# Reshaping a minibinder against a TIGR01741 family protein

The target was a TIGR01741 family protein from Bacillales.

Target sequence: MKTEKMEELYGMIANYLNSIIPVGWKEVYLYAEIDDFSNETFFYFYPNDSSEPIYSLEVSKIYNLDKNQYMEKLFKLNDYVEKLREEFKNNNQPLWSNLTFELTSSGKFNIDYDYTDLDNCDYDDYERHVIWKYKKLNTLPDENNEFDKEIIEKYKKKR

Starting minibinder sequence: MRRLRFVLVPIYEDDDYVYYAVFVYPDDDDDDDDYPLFFRFFKGPKNELNLLLPKIRWRFRLR

A model of the two together, with the target as the first chain:
């Protein structure tokens, strides 16, 4: 399904991400989970001259920004995700539980909606983040992070 | 299982709902406790926080 409101929201998300990332970047990967009671949204981006992605919650530390002002900017991403879900609801469509939004600096984007029932999922919030990062960014956990490594091994074994 | 520390903060209220942010920190590094690993918004009807807490505990698999 595709509506004018959805296309507007995609443009607004893309423009907003560009406005809050404080350096030149080549790719952004955003993940969100939402249900009737909760909403979690974050992103990773690749700076122009780096192969290492930067986590959205670390941006204020890395680039020495005002932590509270920056955090308020991150909260607005959750609002866009709410509006996207509301558009599906208003068009009597099935409601997804999570999404991935990918954006390149050229303005090309992709969005994937996923309908997994997260209330009956084998993975909690922390585990889903670790797995999503592995799958989407093709990155392994730090070698000294045994907890995250165990999560990835569990995920690979179930596949 | 990684040890995590949770902080619940009221953020906003409209006519129908109160909105809380739950910030999640590592429980193994006091020097970086100003920077959460992630956060999640929860919302619940006004004056019914006790109905929201079990959902938070379930979502993060808290006992």
């Amino acid at each position: 399904m595709k509506t004018e409101k959805m296309e507007e929201l995609y443009g607004m998300i893309a423009n907003y991400l560009n406005s809050i990332i404080p350096v030149g970047w080549k790719e952004v990967y955003l993940y969100a989970e939402i249900d009737d009671f909760s909403n979690e949204t974050f992103f990773y981006f690749y700076p122009n001259d780096s192969s290492e992605p930067i986590y959205s919650l670390e941006v204020s530390k890395i680039y020495n920004l005002d932590k509270n002002q920056y955090m308020e900017k991150l909260f607005k991403l959750n609002d866009y995700v709410e509006k996207l879900r509301e558009e599906f609801k208003n068009n009597n469509q099935p409601l997804w539980s999570n999404l991935t939004f990918e954006l390149t600096s050229s303005g090309k984007f992709n969005i994937d909606y996923d309908y997994t029932d997260l209330d009956n999922c084998d993975y909690d919030d922390y585990e889903r983040h670790v797995i999503w990062k592995y799958k989407k960014l093709n990155t392994l956990p730090d070698e000294n992070n045994e907890f995250d490594k165990e999560i990835i091994e569990k995920y690979k074994k179930k596949r | 299982m990684r040890r995590l520390r949770f902080v619940l903060v009221p953020i906003y209220e409209d006519d129908d709902y109160v909105y809380y942010a739950v910030f999640v920190y590592p429980d193994d590094d006091d020097d970086d406790d100003d920077y959460p690993l992630f956060f999640r918004f929860f919302k619940g009807p006004k004056n019914e926080l006790n109905l929201l807490l079990p959902k938070i505990r379930w979502r993060f698999r808290l006992r």

All the structures and effects on binding described here came from a prediction model, and none was measured in a laboratory.

## The binder's helix and first strand

The first mutant, R59T, was predicted to bind better than the starting design. In the binder's helix, Arg59 had formed salt bridges with the target's Glu33, Asp119 and Asp125, but it also lay near the target's positively charged Arg128. Thr59 only grazed the surface, while binder Phe42 gained contact with target Phe37 and binder Trp58 hydrogen-bonded to the backbone of target Asp119. Less charge repulsion and these new contacts may have outweighed the lost bridges. R59T was carried forward.

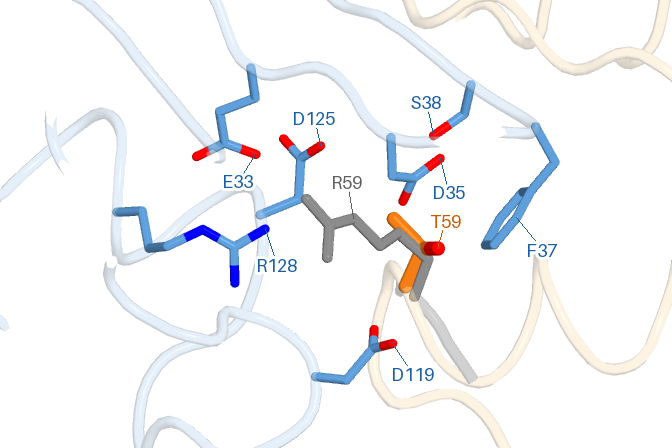
R59T, with the old side chain in gray, the new one in orange and target residues, including Glu33, Asp119, Asp125 and Arg128, in blue. Here and below, any dashes link polar atoms that lie close in one sampled model; only those that persist from model to model count as bonds in the text.

Predicted affinity decreased when L4Y was added in the binder's first strand. Leu4 had rested against target Tyr126, whereas the tyrosine only brushed that residue and target Phe147. The larger, flatter side chain apparently fitted less well, so leucine stayed.

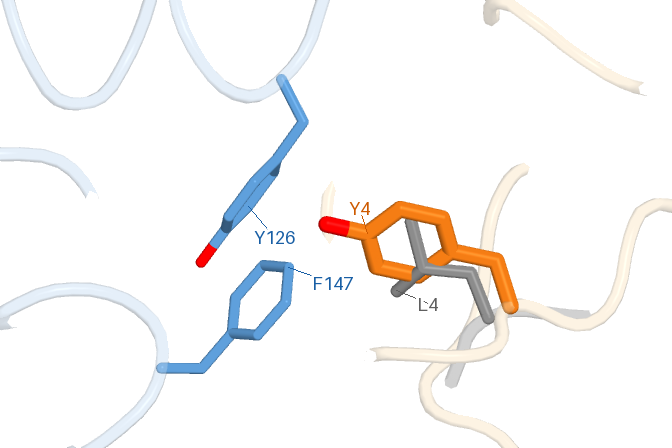
L4Y beside the target's Tyr126 and Phe147.

## The middle of the third strand

R40Q was predicted to diminish binding sharply. Binder Arg40 had made salt bridges with the target's Glu33, Glu40 and Asp125 and a hydrogen bond to its Ser38. Neutral glutamine kept only a contact with Glu40, and the binder moved on the target, losing interactions with target Lys67 and Phe37. This acidic cluster seemed to need a positive partner, even with target Arg128 close by.

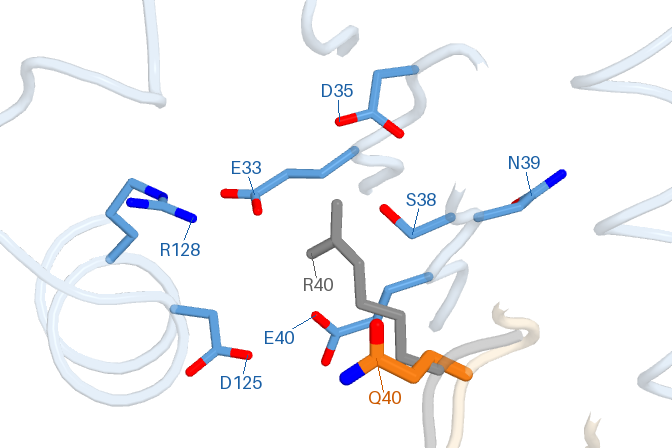
R40Q among the target's Glu33, Ser38, Glu40, Asp125 and Arg128.

Next door, F39V left predicted binding about the same and was not kept. Binder Phe39 had spanned a hydrophobic patch formed by the target's Leu57, Met71, Leu74 and Phe75, of which valine reached only Phe75. New salt bridges from binder Lys55 to target Asp35 and Asp119 may have offset the reduced coverage.

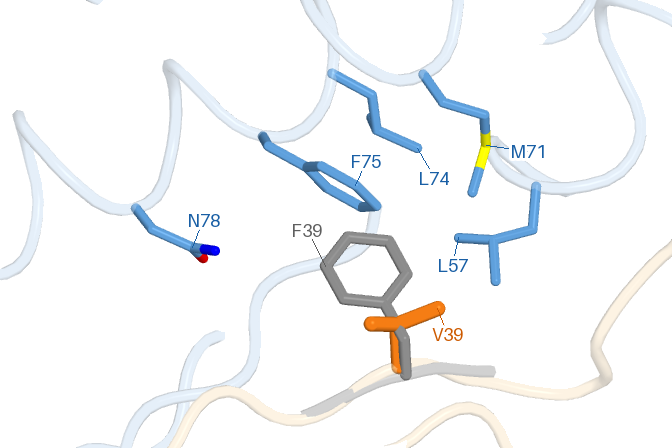
F39V facing the target's Leu57, Met71, Leu74 and Phe75.

## The ends of the binder chain

The R61V mutant underperformed the best design so far in silico. Near the binder's C-terminus, Arg61 had hydrogen-bonded to the target backbone at Leu118, Cys121 and Tyr123 and leaned on target Asp124. Valine, which is short and has no side-chain donors, made no lasting contact. Binder Leu62 took over the contact with Asp124, but that probably could not replace the hydrogen bonds.

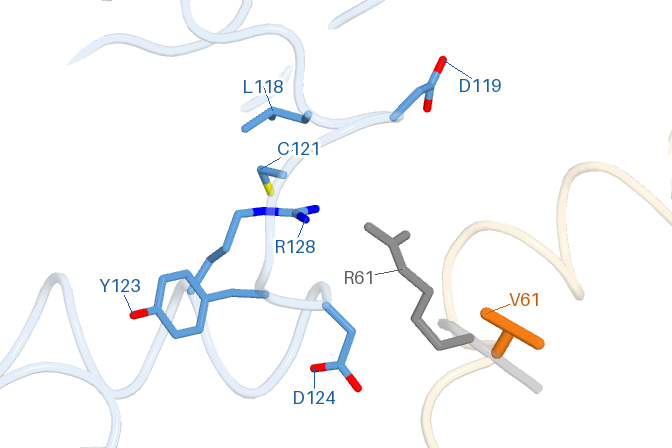
R61V by the target's Leu118, Cys121, Tyr123 and Asp124.

At the opposite end, R2M made little difference to predicted affinity. Binder Arg2 had hydrogen-bonded to target Tyr126 and lain against target Phe147. Methionine settled against both rings, suggesting that nonpolar contact could stand in for the hydrogen bond. The design retained Arg2.

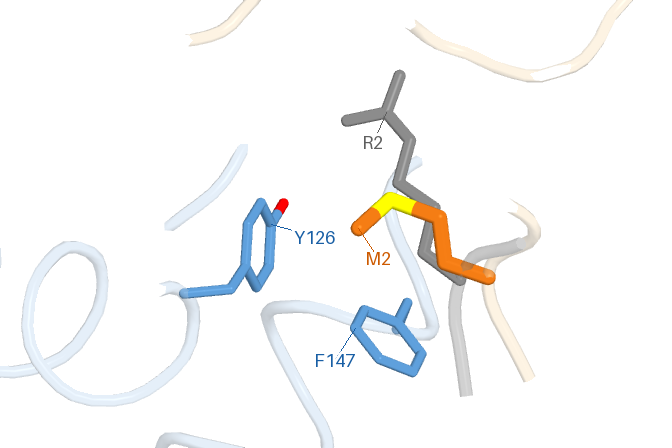
R2M next to the target's Tyr126 and Phe147.

## Along the third strand and its neighbours

F39G was predicted to bind far worse. With no side chain, binder Gly39 merely skimmed target Glu40 and Leu57, giving up the phenylalanine's hold on the hydrophobic patch. Valine had been tolerated here, but removing the side chain altogether likely left too much nonpolar surface uncovered. Glycine's flexibility may also have loosened the strand.

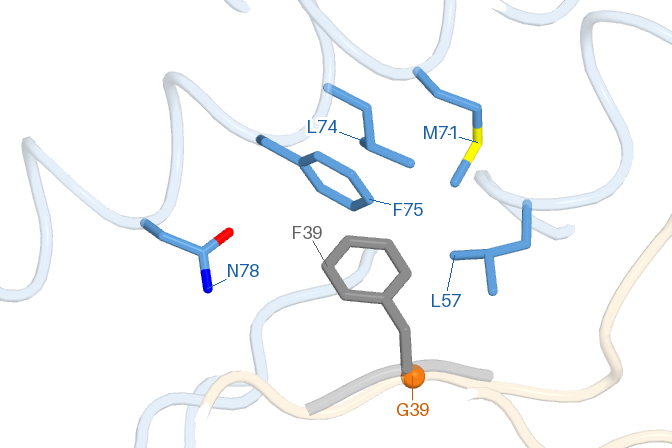
F39G opposite the target's Leu57, Met71, Leu74 and Phe75.

Made together, F42M and F60N lowered predicted affinity. On the binder's strand, Phe42 had touched target Phe37 and Ser38, and methionine kept only Ser38. In its helix, Phe60 had rested on target Asp125, whereas asparagine made just a glancing contact with target Phe147. Other contacts rearranged, and binder Arg40 lost its hydrogen bond to Ser38. The loss of either ring could have been responsible.

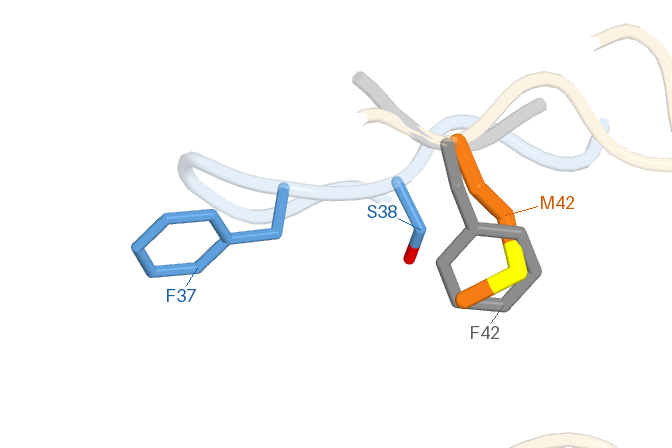
F42M alongside the target's Phe37 and Ser38.

The mutant combining R40L and F41Y underperformed by a wide margin in silico. Binder Leu40 still touched target Glu40 but could form none of arginine's salt bridges. Binder Tyr41 preserved the backbone pairing with target Asn39 while losing Phe41's contacts with target Phe75 and Asn78. The missing charge was a plausible cause, given R40Q, although the tyrosine may have contributed.

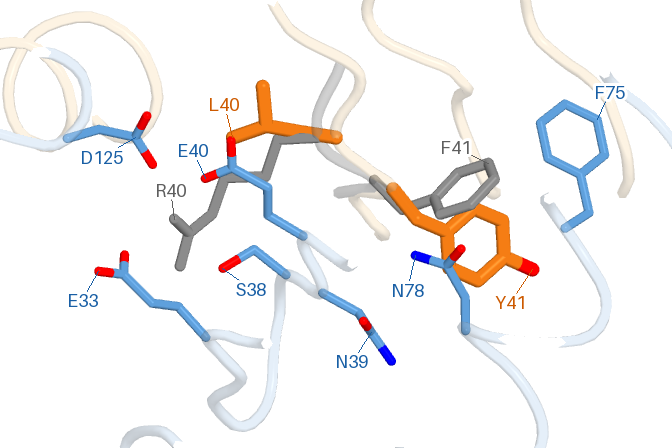
R40L and F41Y with the target's Glu33, Asn39, Glu40, Phe75, Asn78 and Asp125.

Pairing I11L with F41T was predicted to boost binding. In the binder's first strand, Ile11 had made no consistent contact, but leucine reached target Phe75. Binder Thr41 kept the backbone pairing with target Asn39 and the contact with Phe75, and its hydroxyl added hydrogen bonds to the Asn39 backbone and to target Asn78.

Nearby, binder Ala21 and Phe23 gained contacts with target Phe75 and Met71, respectively, and binder Lys43 formed a salt bridge with target Glu82. A small polar residue in place of a bulky ring may have let the sheet fit more closely, but neither change was tested alone. Both joined R59T in the best design so far.

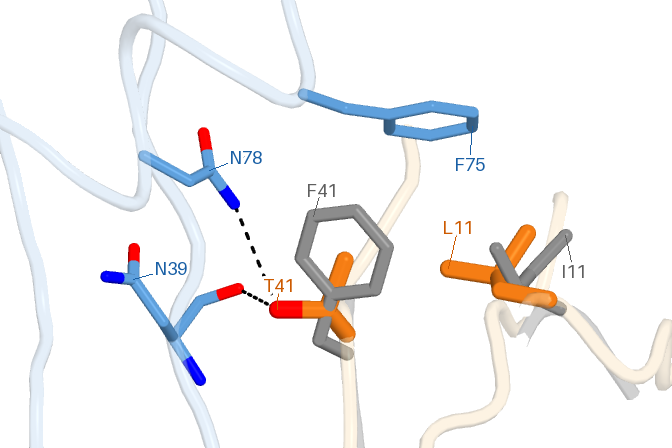
I11L and F41T near the target's Asn39, Phe75 and Asn78.

With F38W and R40Y, predicted affinity fell steeply. Binder Trp38 kept Phe38's contact with target Tyr126 but not the one with target Asp125. Binder Tyr40 touched target Glu40 and hydrogen-bonded to Asp125, but the salt bridges were gone and the binder sat differently on the target. Although the tryptophan's share was unknown, the result again suggested that a neutral residue could not do Arg40's job.

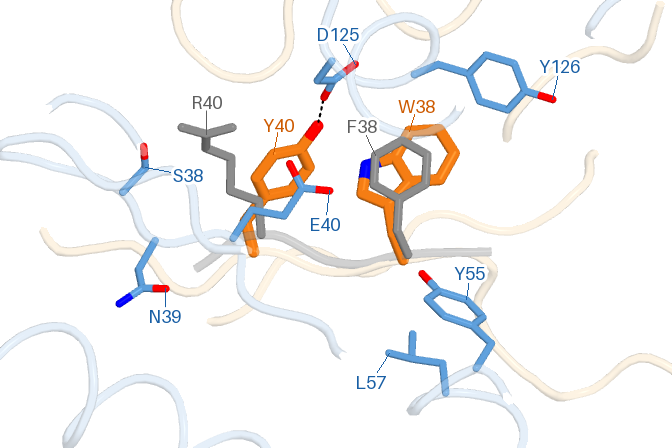
F38W and R40Y amid the target's Ser38, Glu40, Asp125 and Tyr126.

A mutant carrying F39L and R63N was predicted to bind worse. Binder Leu39 retained only Phe75 from the target's hydrophobic patch, while the binder's terminal residue 63 had no stable contact before or after. Binder Ala21 and Phe23 also came away from Phe75, and Thr41 lost its hydrogen bond to target Asn78. The contacts pointed toward F39L without isolating it, and size alone could not be the explanation, since valine had been tolerated in an earlier design.

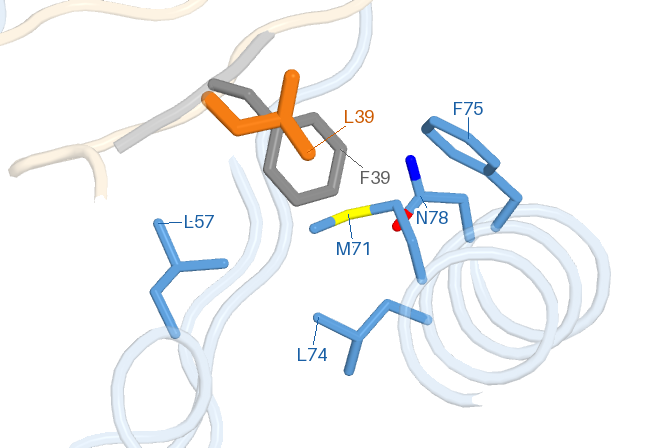
F39L with the target's Leu57, Met71, Leu74, Phe75 and Asn78.

F38S performed about as well in silico as the best design so far. Binder Phe38 had lain against target Asp125 and Tyr126, whereas serine made only faint contacts. Binder Arg40 picked up a contact with target Asn39. The ring seemed to contribute less than its place in the interface implied, but with no clear gain the change was set aside.

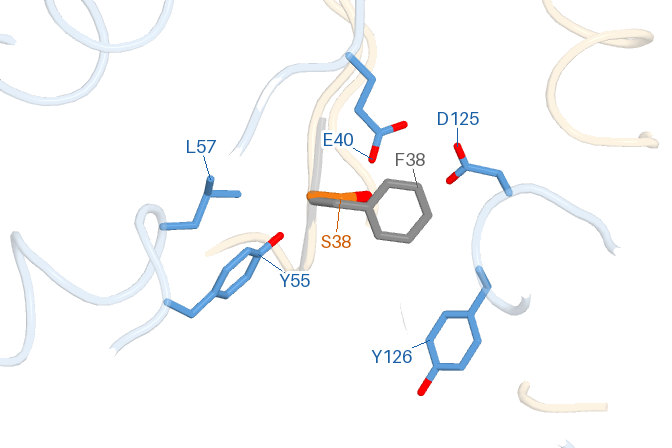
F38S near the target's Glu40, Tyr55, Leu57, Asp125 and Tyr126.

## The helix and the flanks of the third strand

F60W was predicted to diminish binding. Binder Phe60 had sat against target Asp125, but tryptophan scarcely reached target Asp124. Despite a new salt bridge from binder Lys55 to target Asp119, the binder lost Arg2's packing against target Tyr126, Phe38's contact with Asp125 and a hydrogen bond from Trp58 to Asp119. The bigger ring may have unsettled its neighbours.

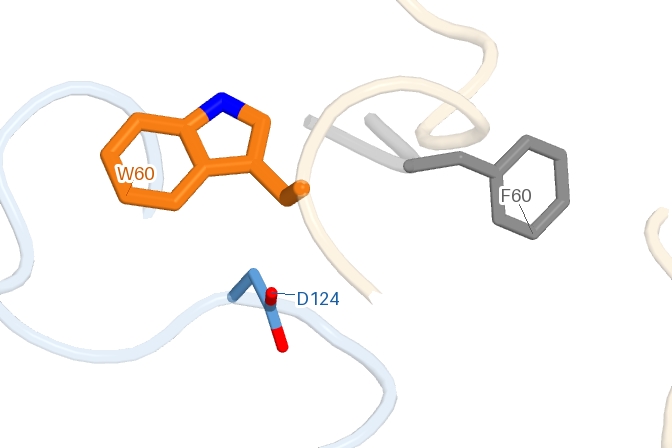
F60W by the target's Asp124, with the old binder laid onto the new pose.

Predicted affinity held roughly steady with Y35P, in the binder loop before the third strand. Tyr35 had rested on target Lys61 and Lys67, while proline touched target Glu58. Binder Asp34 traded its backbone hydrogen bond to Lys67 for a salt bridge with Lys61. The loop appeared to have comparable ways of meeting the target, and Tyr35 stayed.

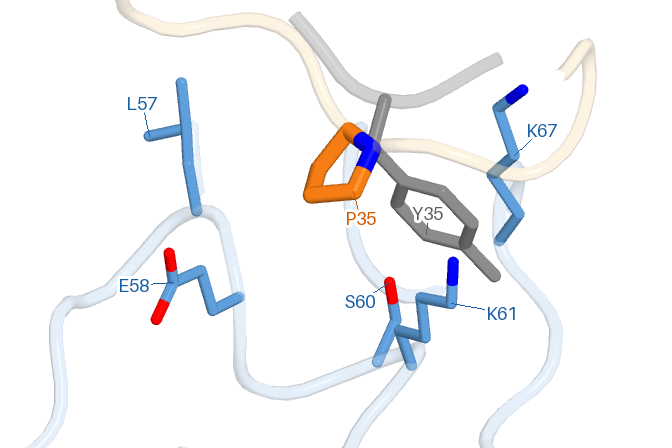
Y35P beside the target's Glu58, Lys61 and Lys67.

K43F, on the binder's third strand, underperformed in silico. Phenylalanine preserved the backbone pairing with target Phe37 and touched the target's Asp36, Phe37, Ser38 and Glu82, but Lys43's salt bridge to Glu82 disappeared. Broader contact was probably a poor exchange for a complementary charge on this acidic surface.

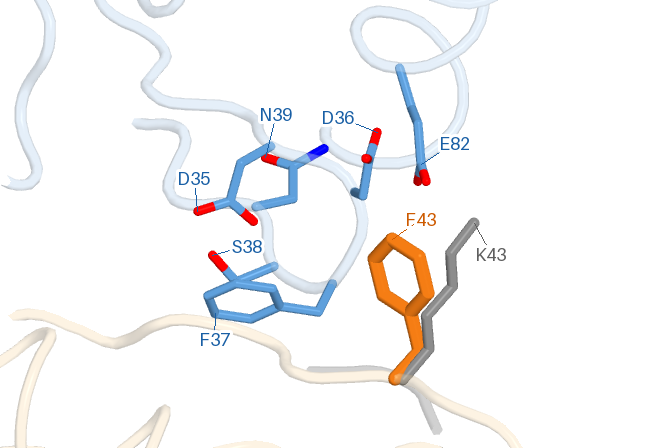
K43F among the target's Asp36, Phe37, Ser38 and Glu82.

Predicted affinity increased with W58H in the binder's helix, and the change was kept. Trp58 had lain against target Asp119 and hydrogen-bonded to it, whereas the smaller, more polar histidine hardly met it. The contacts did not explain the improvement.

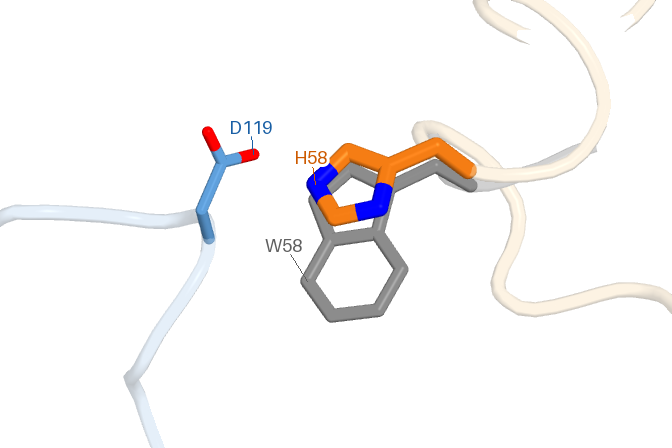
W58H next to the target's Asp119.

## The interface as a whole

The best design overall carried I11L, F41T, W58H and R59T. It was predicted to bind far better than the starting design, and its interface was modelled with confidence.

Final minibinder sequence: MRRLRFVLVPLYEDDDYVYYAVFVYPDDDDDDDDYPLFFRTFKGPKNELNLLLPKIRHTFRLR

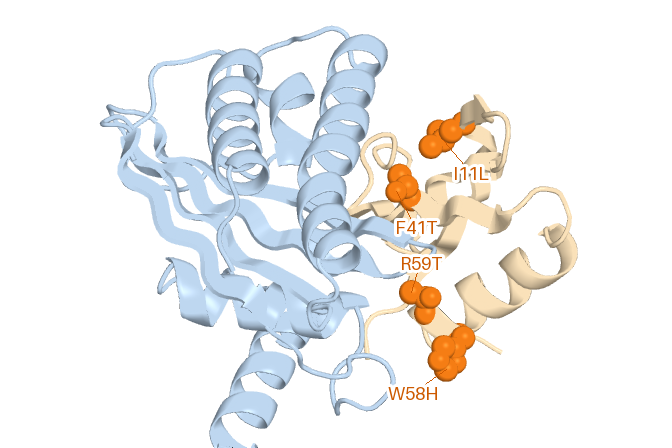
The final complex, with the target in pale blue, the binder in pale orange and the side chains that differ from the start as orange spheres.

The predictions favored a binder whose third strand paired with the target backbone at Phe37 and Asn39. Its clearest requirement was Arg40, facing the target's Glu33, Glu40 and Asp125: every mutant that replaced it was predicted to bind far worse. Binder position 39 called for a hydrophobic side chain against the patch around target Phe75, with phenylalanine covering it most fully. Small, hydrogen-bonding Thr41 and nonpolar Leu11 were favored as a pair.

Around that core, the predictions preferred binder Lys43 opposite target Glu82, Arg61 donating hydrogen bonds to the target's loop backbone, and Leu4 and Phe60 over larger aromatic residues. Smaller polar side chains suited binder helix positions 58 and 59, while positions 2, 35 and 38 tolerated the single changes tried. The moves to avoid, by these predictions, were neutralizing binder Arg40, Lys43 or Arg61, stripping position 39 to glycine, and keeping an arginine at position 59, near target Arg128, on the strength of its salt bridges alone.